The target is a putative toxin-antitoxin system antitoxin component of the TIGR02293 family, from Rhodospirillales.

Target sequence: MQDVWSEALRHLGGPTAAGPGGVAEAVRRGLPHDAVDRLERDGFTAAELDRLVLPARTYRHRRQRDEALTPAESERALRVAMIAALAEDTFGTAEKAHRWLRRPLARFDGRTPLDMLDTEIGGRAVEDLLHAIGHGLLA

Starting binder sequence: MLYSISKEDFQVMEDLMEISPKLTAEEILDYLKEKSPKVYRMVMREARKEGARSDEDKAIVFATLYADFLLDQ

Co-folded model of the target and the binder:
């Protein structure tokens, strides 16, 4: 888990962090706005990121003014990246992970795992499910 | 919508998860069909709902159902 958060942070253009204290500090300082572009390159759509991280209008403003994301926006971006990385570890490829993240699940009342990431509690539920799947599917 | 399964069917799922890294998706589904037809039918029903058509996608449905049962234990 620690390695996944630190890797997600680095992936989003944040600093190298040793342990949860360093990750929390990076979030408090705010991630570079480029974090949103990095998630888009990972295959998350503008509409998904508008809903999960920050509104597109707000993102354009941050980019134009070369402003960092707020701590709240940074935490939401990091949650998306961390869950995507954990899903990749679980299913073996980014392609399988991204397909799974968009599957409506009965456990989530027909919502997708990606939809659940709009809250901290939803993110924990997705993380718990991924952990329970474990490494049993690694080919 | 939660499924209810016997302890014996859950044991088949656990046994399969343990060996699944060495199996193809087709072999995973064949194992289920032979050892627990009830779980096999659950996987196929959920796959239809999600539009999962390939054996690989159906194997992912199986893994998700297993995790769902495990979390409810």
């Amino acid at each position: 888990m620690q390695d996944v958060w630190s890797e997600a942070l680095r992936h989003l253009g944040g600093p190298t962090a040793a342990g949860p204290g360093g990750v929390a500090e990076a979030v408090r300082r705010g991630l570079p706005h480029d974090a949103v572009d990095r998630l888009e390159r990972d295959g998350f759509t503008a509409a998904e990121l508008d809903r999960l991280v920050l509104p597109a209008r707000t993102y354009r403003h941050r980019r134009q003014r070369d402003e960092a994301l707020t701590p709240a926006e940074s935490e939401r971006a990091l949650r998306v990246a961390m869950i995507a990385a954990l899903a990749e570890d679980t299913f073996g490829t980014a392609e399988k992970a991204h397909r799974w993240l968009r599957r409506p699940l009965a456990r989530f009342d027909g919502r997708t795992p990606l939809d659940m990431l709009d809250t901290e509690i939803g993110g924990r539920a997705v993380e718990d499910l991924l952990h329970a799947i474990g490494h049993g599917l690694l080919a | 919508m939660l499924y209810s399964i016997s302890k014996e069917d859950f044991q088949v799922m656990e046994d399969l998860m343990e060996i699944s890294p060495k199996l193809t998706a087709e072999e995973i589904l064949d194992y289920l069909k032979e050892k627990s037809p009830k779980v096999y039918r659950m996987v196929m029903r959920e796959a239809r709902k999600e539009g999962a058509r390939s054996d690989e996608d159906k194997a992912i449905v199986f893994a998700t159902l297993y995790a769902d049962f495990l979390l409810d234990q």

Every structure and outcome here reflects how a prediction model sees the interface, and none is a laboratory measurement.

What does D57E do to the starting binder, the initial working design? It comes out behind in the prediction. D57, in the binder's fourth helix, forms salt bridges with the target's R99 and R103. Glutamate keeps the charge but reaches farther, which may suit this spot less well. The mutant cannot be placed reliably, so its contacts are unknown.

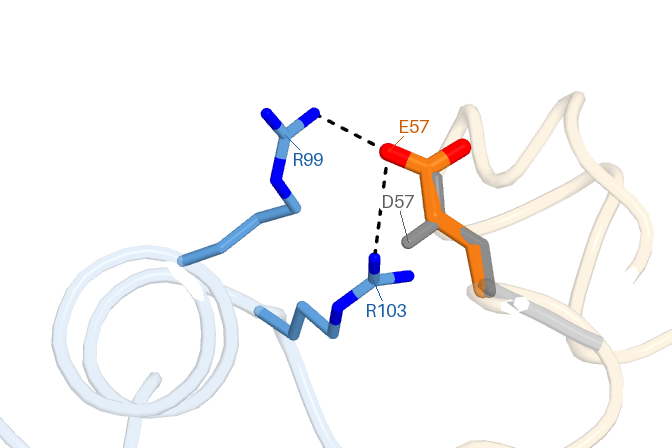
Binder mutation D57E beside target R99 and R103, with the old side chain gray, the new one orange and target residues blue. Throughout, dashed lines are the polar contacts of just the one model drawn; only those that persist from model to model count as bonds in the text.

How does E50K/I60V fare? It is expected to be a weaker binder, and its position is uncertain. E50, in the binder's third helix, pairs with target R103, which lysine could repel. Valine offers less bulk where I60, in the fourth helix, meets target F91 and K96. Either could be responsible.

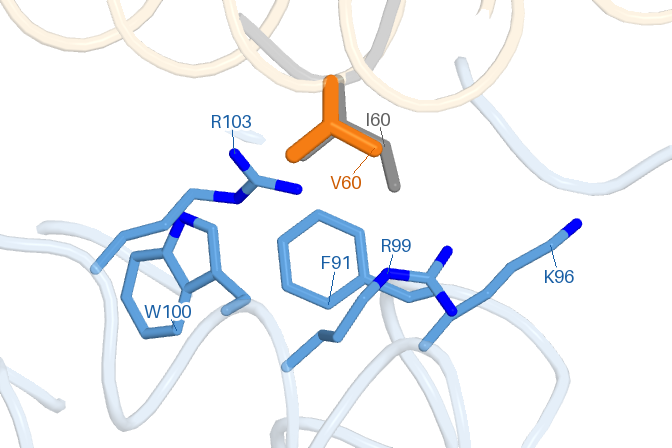
I60V near target F91, K96, R99, W100 and R103, with the variant overlaid on the earlier pose.

What about D57L/D72E? This design falls behind in the prediction, with no dependable placement. Leucine cannot form D57's salt bridges, while glutamate lengthens the fourth-helix acid that pairs with target R107. Losing the charge is a plausible cause, but it is not tested separately.

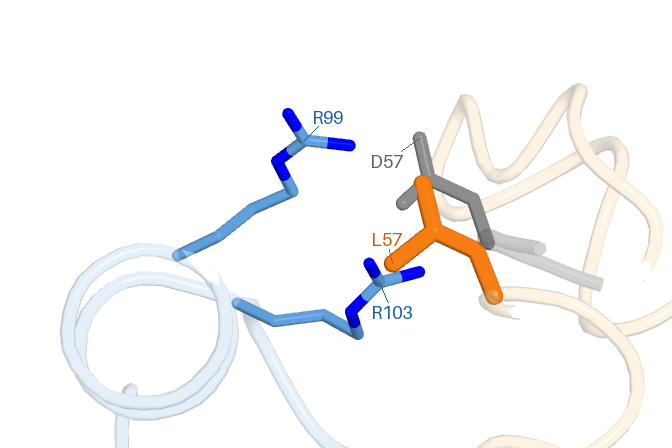
D57L beside target R99 and R103.

What follows from D57E/D68E/F69V, all in the fourth helix? The prediction comes out about level, so the working design stays. E57 bridges to target R99 but not R103. E68 remains against target R107, trading a salt bridge for a hydrogen bond to its backbone. Neither residue at binder position 69 touches the target consistently. The contacts do not show why D57E is tolerated in this company.

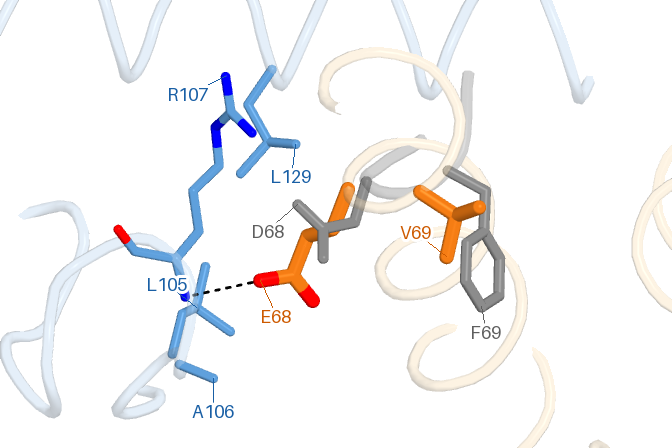
D68E/F69V near target L105, A106, R107 and L129.

How does P21S/E56V/L70I compare? Weaker binding is expected, and the arrangement is unresolved. P21 in the binder's first helix grazes target G136, L138 and A139, and L70 in the fourth grazes A132. Valine removes E56's salt bridge to target K96, and both valine and isoleucine favor helices less than the residues they replace. Any of these changes might contribute.

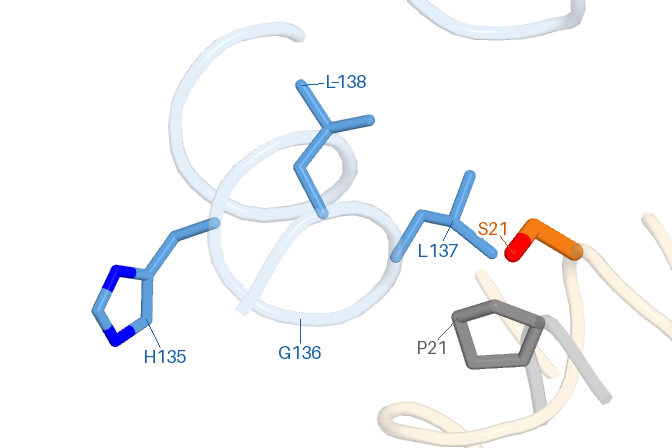
P21S near target H135, G136, L137 and L138.

What happens with E50D/A67D/L71M? It comes out behind in the prediction and lacks a trustworthy pose. In the binder's fourth helix, A67 nestles against target A132 and I133, and L71 against R107, L129 and A132. Aspartate at 67 would put a charge on a nonpolar surface, a likely cost, although the flexible methionine or the shorter acid facing target R103 could also matter.

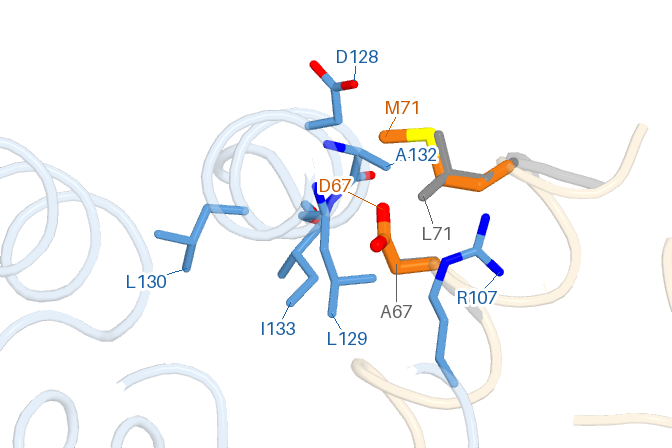
L71M/A67D near target R107, L129, A132 and I133, overlaid on the earlier pose.

Where does D57E/A63H land? It is expected to bind more weakly, with its placement in doubt. A63, in the binder's fourth helix, only brushes target I133, and histidine is larger and more polar. Since D57E falls behind by itself, histidine's share is unknown.

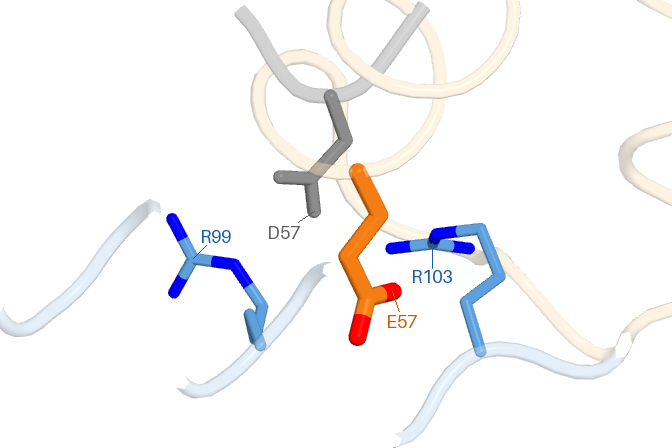
D57E alongside target R99 and R103.

What is the effect of M1L/M17E? It comes out ahead in the prediction and becomes the working design. Leucine at the binder's N-terminus gives up methionine's faint contact with target A106. In the first helix, E17 lies against target G136 and L137 as methionine did. Binder S20 gains a hydrogen bond to the backbone of target L137, and binder T64 now touches I133. These additions may explain the gain, but neither mutation is isolated.

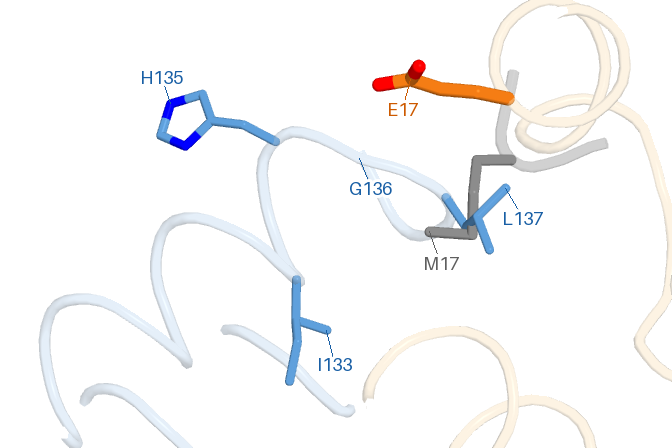
M17E near target I133, H135, G136 and L137.

How does G51Q/A63L perform? It trails the working design in the prediction. Binder position 51, in a loop, makes no lasting contact either way. A63 now meets target L137 and L138, whereas leucine reaches only L137. Binder S20 loses its hydrogen bond, though E17, P21 and E56 gain contacts. With such mixed changes the cause is unclear, and replacing a flexible loop glycine may play a part.

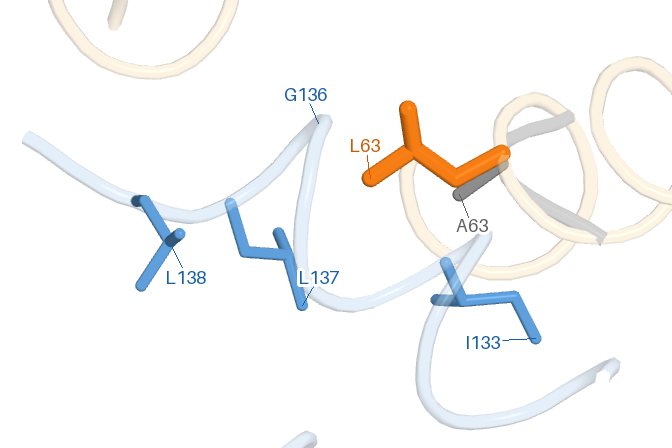
A63L near target I133, G136, L137 and L138.

What does I60F do alone? It is expected to be a much weaker binder, with no reliable pose. Binder I60 sits against target F91 and K96, and this particular design may be unable to accommodate a larger, rigid ring there.

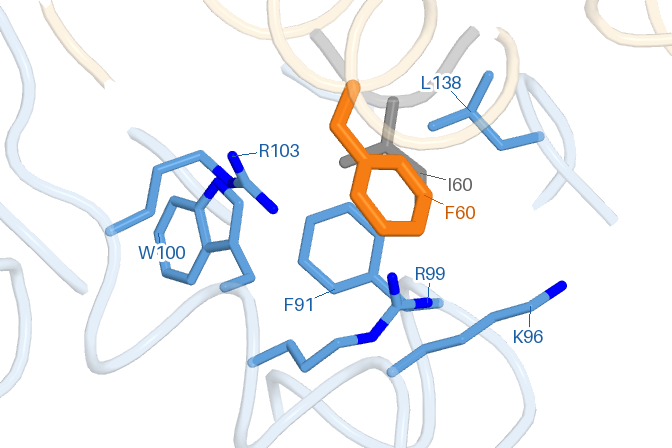
I60F among target F91, K96, R99, W100, R103 and L138.

And E18W/I60F? This design comes out far behind in the prediction, again without a clear placement. E18, in the binder's first helix, has no regular contact with the target, and tryptophan there does not offset the cost of I60F.

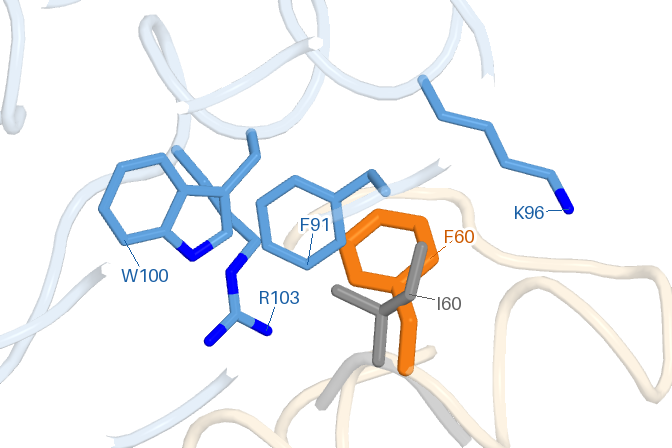
I60F near target F91, K96, W100 and R103.

What comes of E56D? Stronger binding is expected, and this becomes the working design. By now the binder's E56, in the fourth helix, only skims target K96. Aspartate rests against that lysine and forms a salt bridge, suggesting that the shorter acid positions its charge better in this pose.

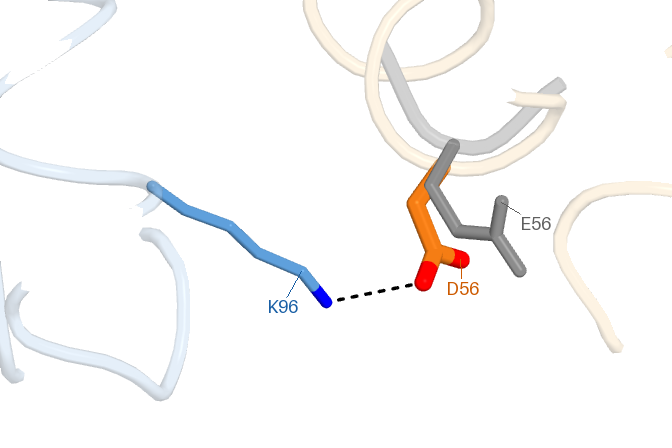
E56D beside target K96.

How does E17M/E18W/G51Q turn out? It comes out behind in the prediction. Methionine adds target L137 to E17's contact with G136, but W18 only grazes G136 and Q51 has no consistent partner. Binder S20 loses its hydrogen bond, F62 leaves target L137, and A63 leaves L138. Those losses may outweigh the additions, though they cannot be traced to one mutation.

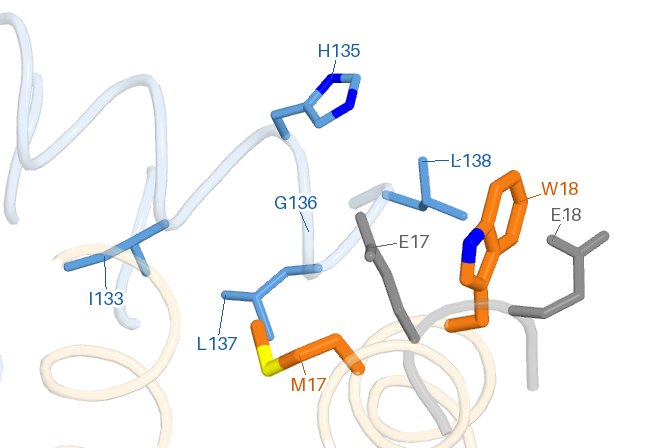
E17M/E18W near target I133, H135, G136, L137 and L138.

What does E17M/E46R/I60F bring? It comes out far ahead in the prediction and takes over as the working design. F60 keeps isoleucine's contacts with target F91, K96 and W100 and adds R99 and R103, whose long side chains can flank an aromatic ring. M17 spans target I133, G136 and L137, while R46, in the third helix, lightly touches A106. Binder E18 gains a backbone hydrogen bond with target G136 and a contact with A139, and P21 meets L137. The S20 hydrogen bond and D56 salt bridge disappear.

Given its earlier results, phenylalanine seems to depend on its surroundings, which now also include D56. The gain belongs to the combination.

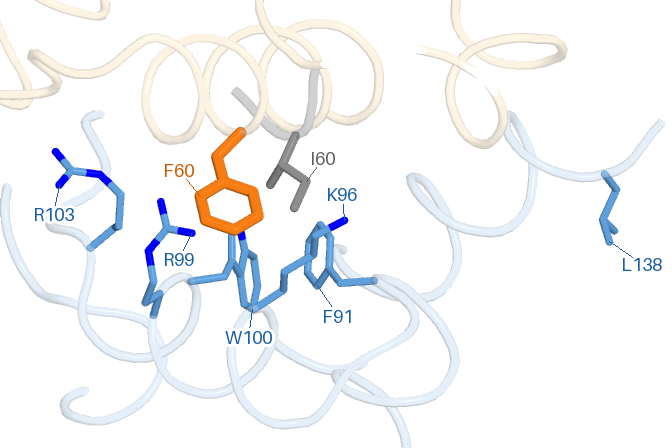
I60F surrounded by target F91, K96, R99, W100, R103 and L138.

What does A63L do on this background? It is expected to be a stronger binder and is kept in the working design. Alanine touches target I133, whereas leucine reaches F91, plausibly extending the hydrophobic cluster around binder F60. Binder R46 settles against target A106, although E18's backbone hydrogen bond and D57's bridge to R99 are lost. The earlier design with A63L lacked F60 and carried G51Q, either of which might help explain the contrast.

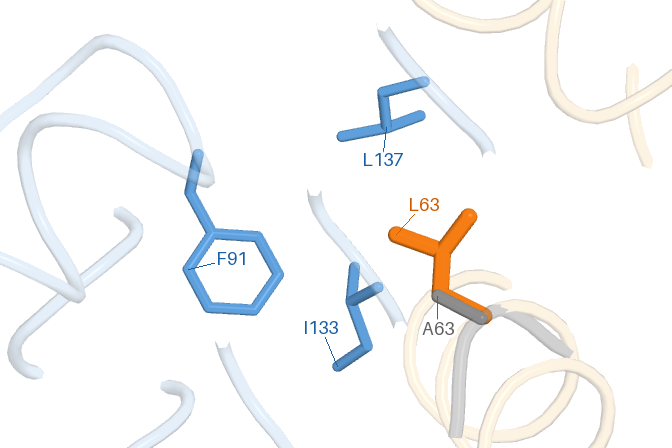
A63L near target F91, I133 and L137.

How does M17K/E18Q/D68N compare? It lands far behind in the prediction. K17 retains only target L137 from methionine's patch, and Q18 leaves A139. Neutral N68 touches and hydrogen-bonds to target R107 but cannot form a salt bridge. Binder P21 loses target L137, K49 loses A106, and E50 loses its hydrogen bond to that residue's backbone. D57 regains target R99, apparently too little compensation for losses at several sites.

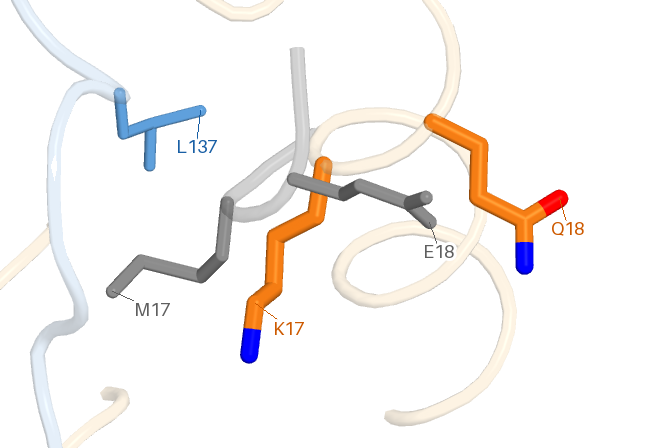
M17K/E18Q near target L137, with the old binder overlaid on the new pose.

What happens with Y66I/A67L? Much weaker binding is expected, and no convincing pose emerges. In the binder's fourth helix, Y66 covers target G136 and A67 fits against A132 and I133. Isoleucine removes a broad ring, and leucine may crowd a tight spot. Crowding would fit the earlier design containing A67D, but neither isolates that position.

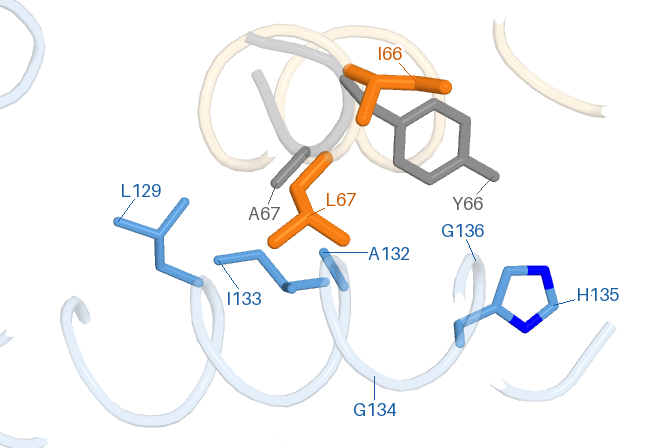
A67L/Y66I near target L129, A132, I133, H135 and G136, overlaid on the earlier pose.

What does D57E do to the current working design? It comes out far behind in the prediction. Glutamate keeps both the contact and the salt bridge with target R103, and the only contact lost is between binder A67 and target I133. That does not explain so large a drop, but it shows that preserving a charge pair need not preserve the outcome.

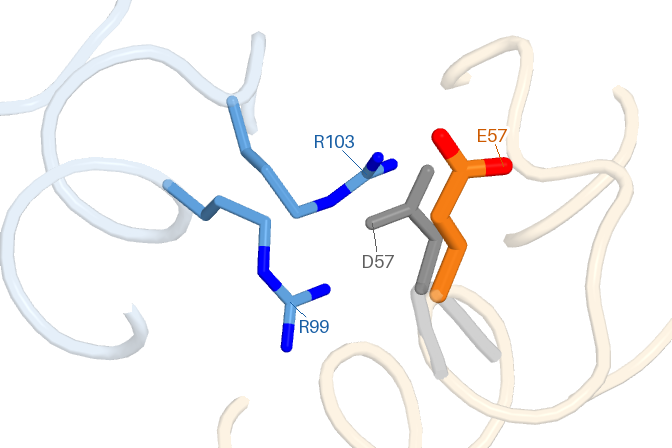
D57E next to target R99 and R103.

The best design overall carries M1L/E46R/E56D/I60F/A63L, with M17 restored. It is expected to be a much stronger binder than the start, and its interface is predicted with confidence.

Final binder sequence: LLYSISKEDFQVMEDLMEISPKLTAEEILDYLKEKSPKVYRMVMRRARKEGARSDDDKAFVFLTLYADFLLDQ

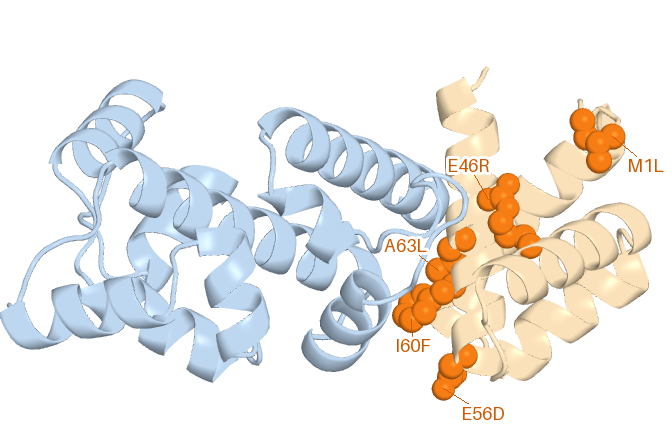
The final complex, with the target pale blue, the binder pale orange and side chains that differ from the start shown as orange spheres.

For this target, the predictions favor a binder helix that combines hydrophobic contacts with acids facing arginines. Binder F60 lies among target F91, K96, R99, W100 and R103, with L63 also against F91, though both are favored only in the later background. T64 hydrogen-bonds to target W100, while Y66, a small A67, L70 and L71 cover the surface from target L129 to G136. Binder M17, E18 and P21 extend that coverage toward the target's C-terminus, and R46, K49 and E50 meet the loop around target A106.

The favored design keeps aspartate at binder position 57 for target R103, and at 68 and 72 for R107. Aspartate at 56 helps at one stage, although its salt bridge does not persist. The predictions argue most directly against lengthening D57. With less certainty, because those mutations come in groups, they also discourage removing or reversing the acidic charges, putting bulk or charge at 67, and introducing lysine at 17.